The target is a ribosomal L7Ae/L30e/S12e/Gadd45 family protein from Oscillospiraceae, possibly just one domain of it.

Target sequence: MNYREKFFNLFTMCAKSGSLAKGFDVSKESVTGGKAACVMVTSDVSPKTLKETAFMCKSHGEVPLVELPFTMEDIGNSIGRKAGVMAVCDAGFARKLREYAEQAREENNV

Starting nanobody, numbered sequentially along the chain: QVQLVESGGGLVQVGGSLRLSCVVSGSDISSGFNGWYRQAPGKRREMVADIVGSTITFYAGSVKGRFTISRDNAKKTSYLQMNNVKPEDTGVYYCRLLVFKTYWGQGTQVTVSS

The predicted pose of the binder on its target:
Amino acid sequence: MNYREKFFNLFTMCAKSGSLAKGFDVSKESVTGGKAACVMVTSDVSPKTLKETAFMCKSHGEVPLVELPFTMEDIGNSIGRKAGVMAVCDAGFARKLREYAEQAREENNV
Amino acid sequence: QVQLVESGGGLVQVGGSLRLSCVVSGSDISSGFNGWYRQAPGKRREMVADIVGSTITFYAGSVKGRFTISRDNAKKTSYLQMNNVKPEDTGVYYCRLLVFKTYWGQGTQVTVSS
């Protein structure tokens, strides 16, 4: 499997396990509640959304922010719901999802 | 192992400029928080500038408009451009990387002389 496929296989397991908050408001609740291990944003979020999300992460315990090389459409195809901002509420998932996203980005920059 | 090595500190005159560099090894710098903190004698370490993600920057109010943080992801290097320096900018400047754990460099001394 390439890293895009590895990412989405793990991502669906994360979602099914209940470790994925989907959407800005739910993700913010996870961040402010101390549950988020990282926040992920899709490549097609608006600059305003990226700025608000970065501010949220900075202001509430400096939660890592991962910029995905995937779109909201890619997210929707994987889990049946589009989302531009998500929180991963498990440290193991967060670390691996970040690793796969970074490796997928490098594959796309052939 | 993650390592952060600062360079570029030294003596600079009031109103002058200095560029600090931080080379990161053992980790990617394109996610989480990569930034610069400083500590003056008798004071707490304070945030000077930070980059989150690819483009979002944060600055302490005391340096806004005078300092610029940037980075070169290919070289795994973070930069702090210090312009129009003031005596209150004197201190030890630390590079920081926060992804899932916080990493600090050893610090580099900046001394602003009149």
């Amino acid at each position: 499997m390439n890293y895009r496929e590895k990412f989405f296989n793990l991502f669906t397991m994360c979602a099914k396990s209940g470790s994925l908050a989907k959407g800005f408001d739910v993700s913010k609740e996870s961040v402010t509640g101390g549950k988020a291990a990282c926040v992920m944003v899709t490549s097609d979020v608006s600059p305003k959304t990226l700025k608000e999300t970065a501010f949220m992460c900075k202001s509430h315990g400096e939660v890592p922010l991962v910029e995905l090389p995937f779109t909201m459409e890619d997210i929707g195809n994987s889990i049946g719901r589009k989302a531009g901002v998500m929180a991963v509420c498990d440290a193991g998932f967060a670390r691996k999802l970040r690793e796969y996203a970074e490796q997928a980005r490098e594959e796309n920059n052939v | 192992q993650v390592q952060l090595v600062e360079s570029g500190g030294g003596l600079v005159q009031v109103g002058g400029s200095l560029r600090l560099s931080c080379v990161v090894s053992g980790s990617d710098i394109s996610s989480g928080f990569n930034g610069w903190y400083r500590q003056a004698p008798g004071k707490r370490r304070e945030m000077v500038a930070d980059i989150v993600g690819s483009t979002i920057t944060f600055y302490a109010g005391s340096v806004k408009g005078r300092f610029t943080i940037s980075r070169d992801n290919a070289k795994k290097t973070s930069y702090l451009q210090m312009n129009n320096v003031k005596p209150e900018d004197t201190g030890v400047y630390y590079c920081r990387l926060l992804v899932f754990k916080t990493y600090w460099g050893q610090g580099t001394q900046v001394t602003v002389s009149s």

All structures and outcomes here come from computation, and none has been measured experimentally.

The first candidate puts methionine in place of the binder's Gly32, whose backbone hydrogen-bonds to target Leu65, and lysine in place of Phe100, which rests against target Cys38, Pro64, Ala94, Arg95 and Arg98. The model says this greatly weakens the interface, leaving no reliable placement. Lysine may be repelled by the arginines, though methionine could also be responsible.

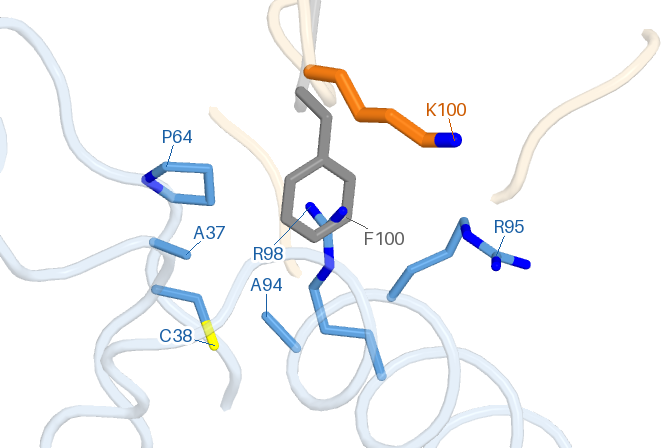
Lysine (orange) replaces Phe100 (gray) near target Pro64, Arg95 and Arg98 (blue). These views use one predicted model apiece and draw its polar contacts as dashes; the discussion ignores those that don't recur across predictions.

Next, alanine goes in place of Phe58, which lies against target Phe55 and Lys58, and leucine in place of Phe100. Introduced into the baseline, still the starting design, they produce a large predicted loss in binding. The complex becomes uncertain, plausibly because both aromatic contacts go at once.

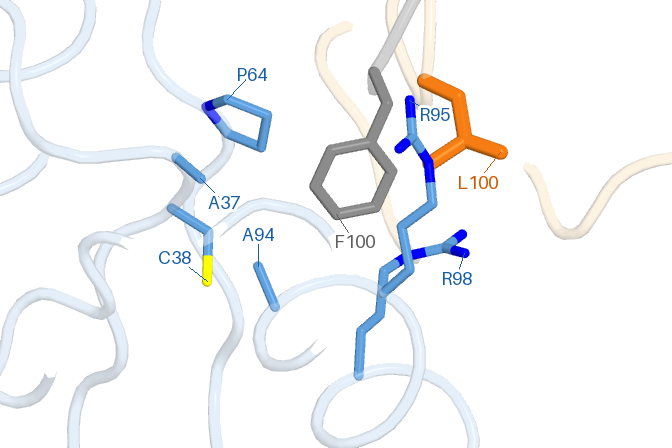
Leucine in place of Phe100, overlaid on the baseline pose near target Pro64, Ala94 and Arg95.

Leucine in place of Phe100 is now paired with isoleucine in place of Phe33, which touches target Cys57, Lys58 and Glu62. The computed outcome is a steep decline, with no dependable pose. Both replacements are hydrophobic, so ring size or shape may matter.

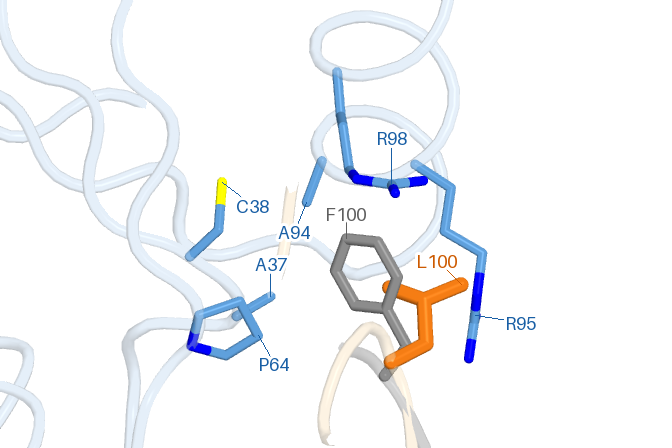
Leucine in place of Phe100, superimposed on the baseline pose beside target Cys38, Pro64 and Arg98.

With arginine in place of Leu98, a neighbor of target Glu62, the binder is predicted to be far looser than the baseline. It finds no convincing placement. A positive charge looks suitable beside glutamate, so the contacts don't explain this.

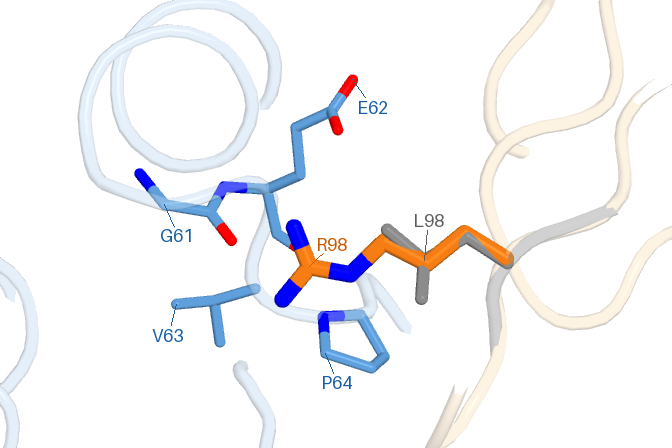
Arginine in place of Leu98, overlaid on the baseline pose near target Glu62 and Pro64.

Another candidate has lysine in place of Ser31, which grazes target Leu65, Arg98 and Glu102. Following this mutation, the target is expected to be bound much more weakly. The pose is unresolved, and repulsion from Arg98 is one possible cause.

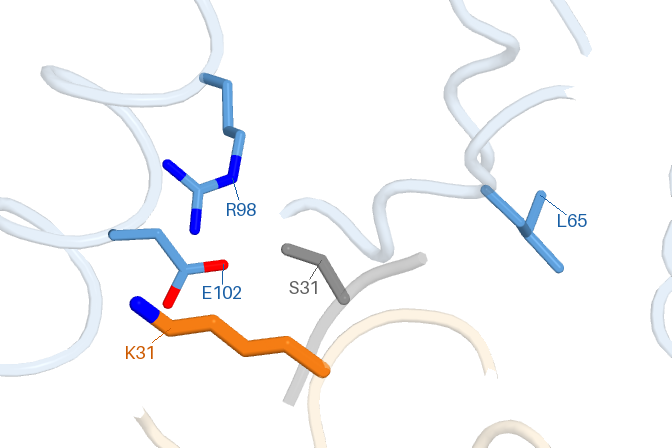
Lysine in place of Ser31, with target Leu65, Arg98 and Glu102.

Arginine in place of Ser30, which brushes target Arg105, comes with proline in place of Phe33, the ring beside target Lys58. The model says the interface weakens. Arg30 makes a backbone hydrogen bond with target Glu67 but sits near the like-charged Arg105. Pro33 only skims target Pro64 and Leu65, and Gly32 loses its backbone bond. These costs probably outweigh the gains.

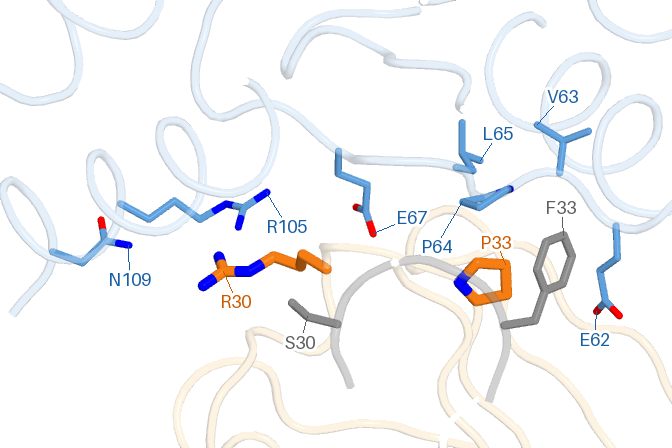
Arginine in place of Ser30 and proline in place of Phe33, near target Leu65, Glu67 and Arg105.

Methionine goes in place of Thr55, which has no steady contact, and leucine in place of Arg96, which forms a salt bridge with target Glu62 near target Lys58. Together they produce a large predicted loss, with no trustworthy pose. The missing salt bridge is the likelier cause, though it isn't tested alone.

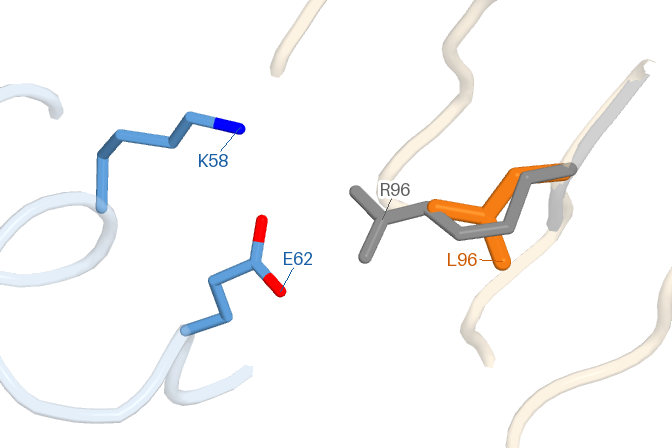
Leucine in place of Arg96, overlaid on the baseline pose with target Lys58 and Glu62.

Next comes glutamine in place of Ser54, whose backbone and side chain hydrogen-bond to target Glu67. The computed outcome is an improvement, and this becomes the baseline. Gln54 keeps the backbone bond and lies against Glu67. Binder Thr55 adds a backbone bond to that glutamate and Ser31 reaches target Val66, so the benefit may come from the loops settling differently.

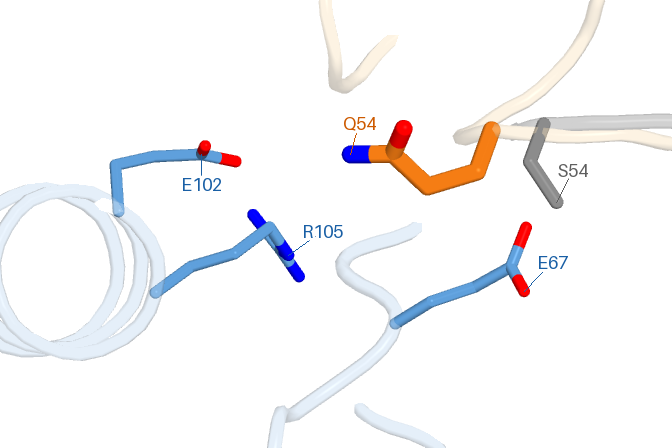
Glutamine in place of Ser54, with target Glu67, Glu102 and Arg105.

With aspartate in place of Gly32, the backbone partner of target Leu65, the binder is predicted to be much looser. No clear pose emerges. There may be little room for a side chain against this target strand, especially a charged one.

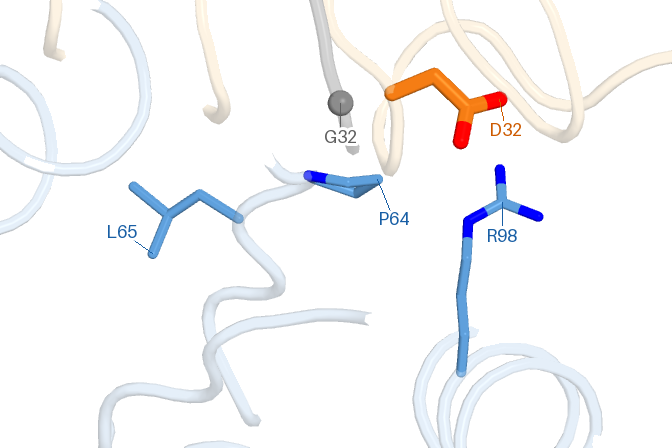
Aspartate in place of Gly32, overlaid on the baseline pose near target Pro64 and Leu65.

Tryptophan goes in place of Ser31, now touching target Val66 and hydrogen-bonding to Arg98, and histidine in place of Phe33, which contacts target Cys57, Lys58, Glu62 and Val63. The target is then expected to be bound less well. Trp31 covers Pro64, Val66 and Arg98, while His33 hydrogen-bonds to the backbone of Glu62 and Val63. Binder Asp28 and Val99 lose contacts, but these changes don't clearly explain the decline.

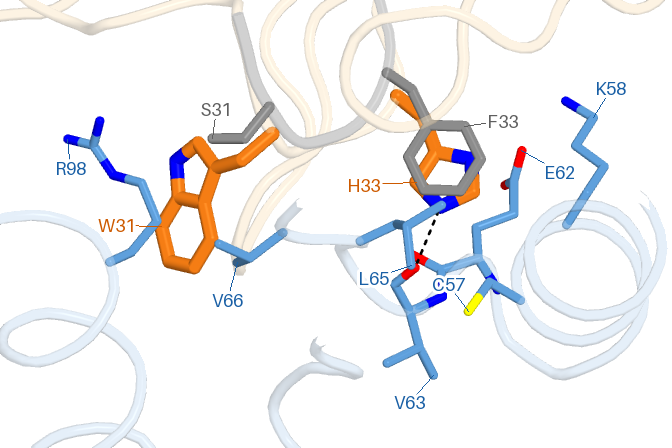
Tryptophan in place of Ser31 and histidine in place of Phe33, near target Glu62, Val66 and Arg98.

The next candidate has histidine in place of Val52, which touches target Ala54 and Leu65, and phenylalanine in place of Leu98, beside target Glu62. The model says the interface holds about level, and the baseline stays. His52 hydrogen-bonds to target Glu67 and Phe98 extends to target Val63 and Pro64. Losing Gly32's backbone bond and some nearby packing may cancel those gains.

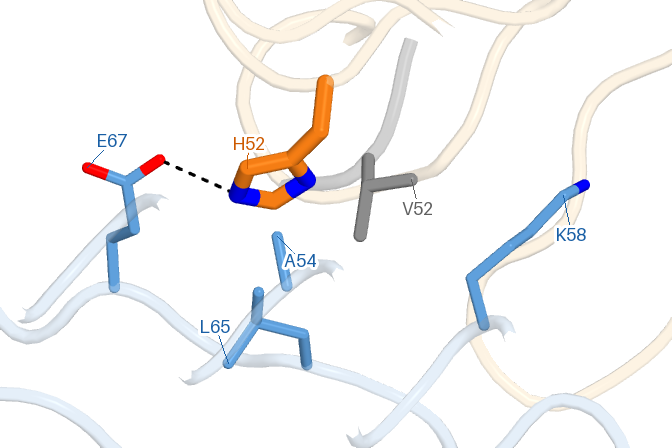
Histidine in place of Val52, with target Ala54, Leu65 and Glu67.

Leucine in place of Val52, beside target Ala54 and Leu65, is paired with alanine in place of Val99, which touches target Arg98. They produce a large predicted loss, and the placement is unreliable. Histidine was accommodated at 52, so bulk alone is an unlikely explanation.

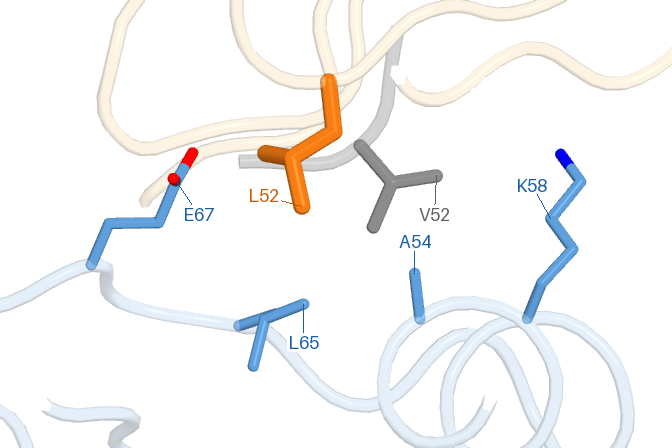
Leucine in place of Val52, with target Ala54, Lys58 and Leu65.

Threonine goes in place of Phe58, which lies on target Ala54, Phe55 and Lys58, and tyrosine in place of Phe100, by target Pro64, Ala94, Arg95 and Arg98. The computed outcome is a sharp decline without a credible pose. Threonine probably covers the helix poorly, though tyrosine may contribute.

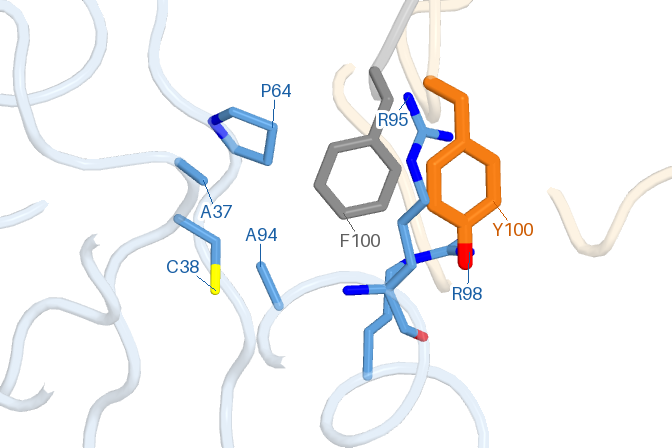
Tyrosine in place of Phe100, overlaid on the baseline pose near target Pro64, Ala94 and Arg95.

Tryptophan in place of Ser31, by target Val66 and Arg98, now comes with lysine in place of Leu98, by target Glu62. The binder is predicted to be tighter, and both mutations join the baseline. Trp31 spreads across target Cys38, Pro64, Val66, Ala94 and Arg98 and takes over Gly32's backbone bond to Leu65. Lys98 hydrogen-bonds to the backbone of Glu62. Extra buried surface and that polar contact could both help.

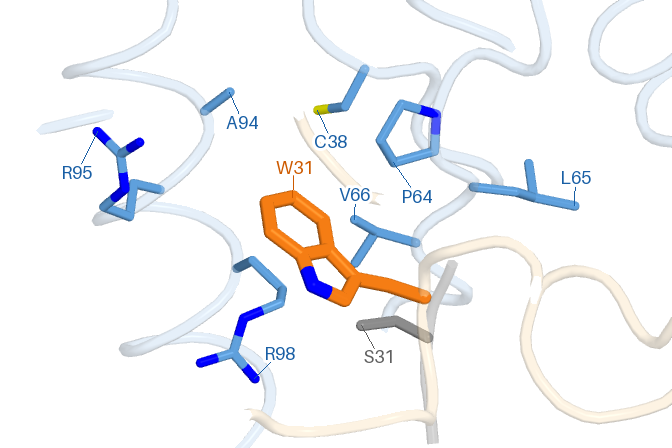
Tryptophan in place of Ser31, with target Pro64, Val66 and Arg98.

Following the introduction of arginine in place of Phe58, the partner of target Phe55 and Lys58, binding is expected to be far worse. The model cannot settle on a pose. Like the alanine and threonine candidates, this suggests a ring is needed, and arginine may also repel Lys58.

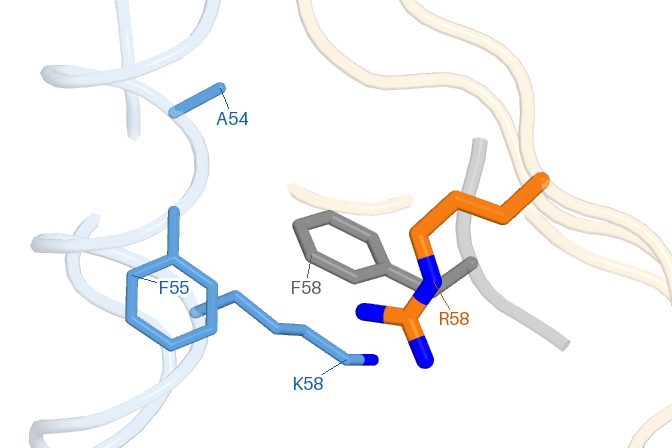
Arginine in place of Phe58, with target Ala54, Phe55 and Lys58.

Histidine goes in place of Phe33, which contacts target Cys57, Lys58, Glu62 and Val63, and serine in place of Gln54, beside target Glu67. The model says the interface strengthens, making this the baseline. His33 keeps most of the ring contacts and hydrogen-bonds to the backbone of Glu62 and Val63, while Ser54 regains its side-chain bond to Glu67. Either could help. Trp31 with His33 fared worse alongside Gln54 and Leu98, so context seems to matter.

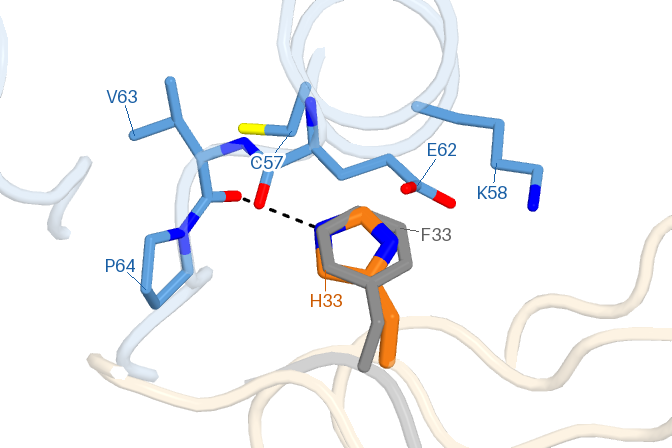
Histidine in place of Phe33, with target Cys57, Lys58, Glu62 and Val63.

Aspartate in place of Trp31, which covers target Pro64, Val66 and Arg98, is paired with glutamine in place of Lys98, bonded to target Glu62's backbone. They produce a large predicted loss and an uncertain complex. Aspartate likely suits the nonpolar patch poorly, and glutamine removes a charge near Glu62.

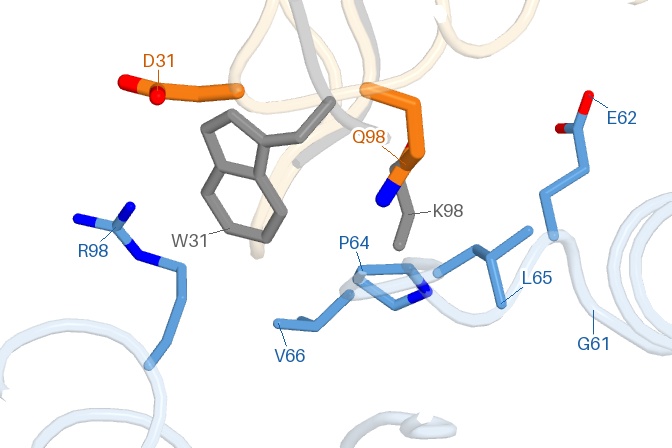
Aspartate in place of Trp31 and glutamine in place of Lys98, overlaid on the baseline pose near target Glu62, Val66 and Arg98.

Alanine goes in place of Gly32, now only skimming target Pro64 and Leu65, and isoleucine in place of Val99, which grazes Pro64. The computed outcome is a decline. Ile99 reaches target Arg98 and Trp31 picks up target Glu67 and Arg105, but Ala32 has no steady contact. Even a methyl group at 32 may shift the loop.

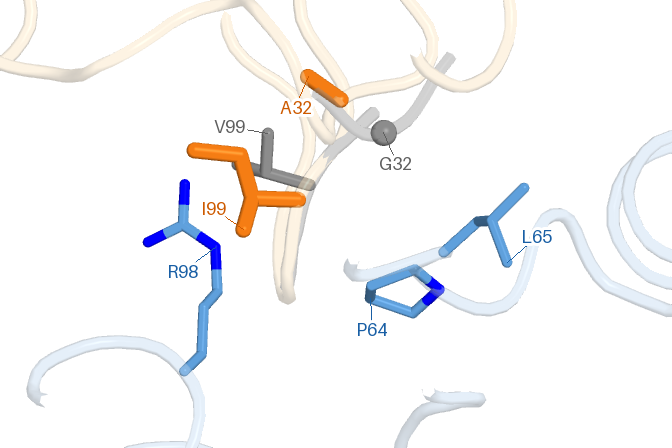
Alanine in place of Gly32 and isoleucine in place of Val99, near target Pro64, Leu65 and Arg98.

With only tyrosine in place of Phe100, which now rests on target Ala94 and Arg95, the binder is predicted to be looser. Tyr100 keeps Arg95 but trades Ala94 for target Ala37. Its hydroxyl gains no hydrogen bond to the target and may displace the ring.

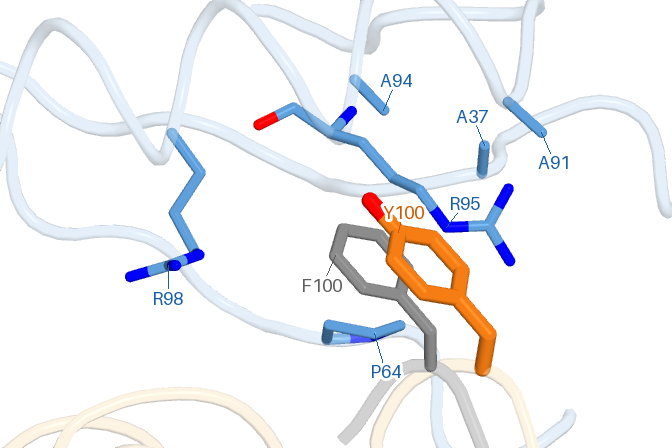
Tyrosine in place of Phe100, with target Ala37, Ala94 and Arg95.

The best design overall carries Trp31, His33 and Lys98, with serine restored at 54. Its predicted interface is confident and far better than the starting one.

Final sequence: QVQLVESGGGLVQVGGSLRLSCVVSGSDISWGHNGWYRQAPGKRREMVADIVGSTITFYAGSVKGRFTISRDNAKKTSYLQMNNVKPEDTGVYYCRLKVFKTYWGQGTQVTVSS

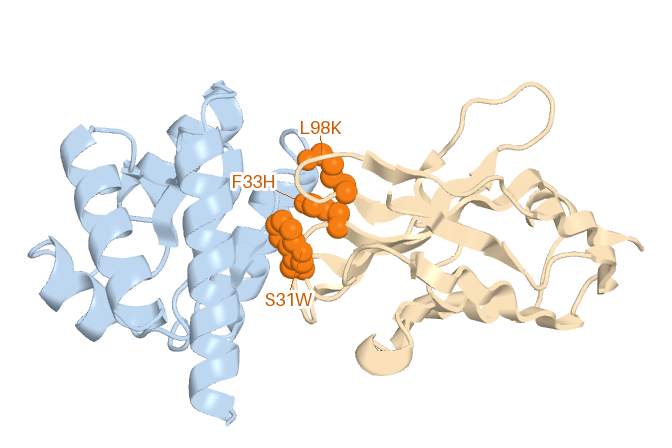
The final complex, with the target pale blue, the binder pale orange and the changed side chains as orange spheres.

For this target, the predictions favor aromatic rings on the binder: Trp31 over target Pro64, Val66 and Arg98, Phe58 against target Phe55 and Lys58, and Phe100 against target Ala94 and Arg95. Binder Val52 and Ile56 add nonpolar contact around target Ala54, although they are less well tested.

Around target Glu62, the favored arrangement is a salt bridge from binder Arg96 plus backbone-directed hydrogen bonds from His33 and Lys98. Binder Asp50 pairs with target Lys58, and target Glu67 accepts serine or glutamine at binder position 54, depending on context.

The predictions argue against any side chain at binder position 32, charge at 31, non-aromatic residues at 33 or 58, arginine at 98, and replacing Phe100, even with tyrosine. Many of these were tried only in pairs, so the firmest warnings are the single mutations: Lys31, Asp32, Arg58, Arg98 and Tyr100.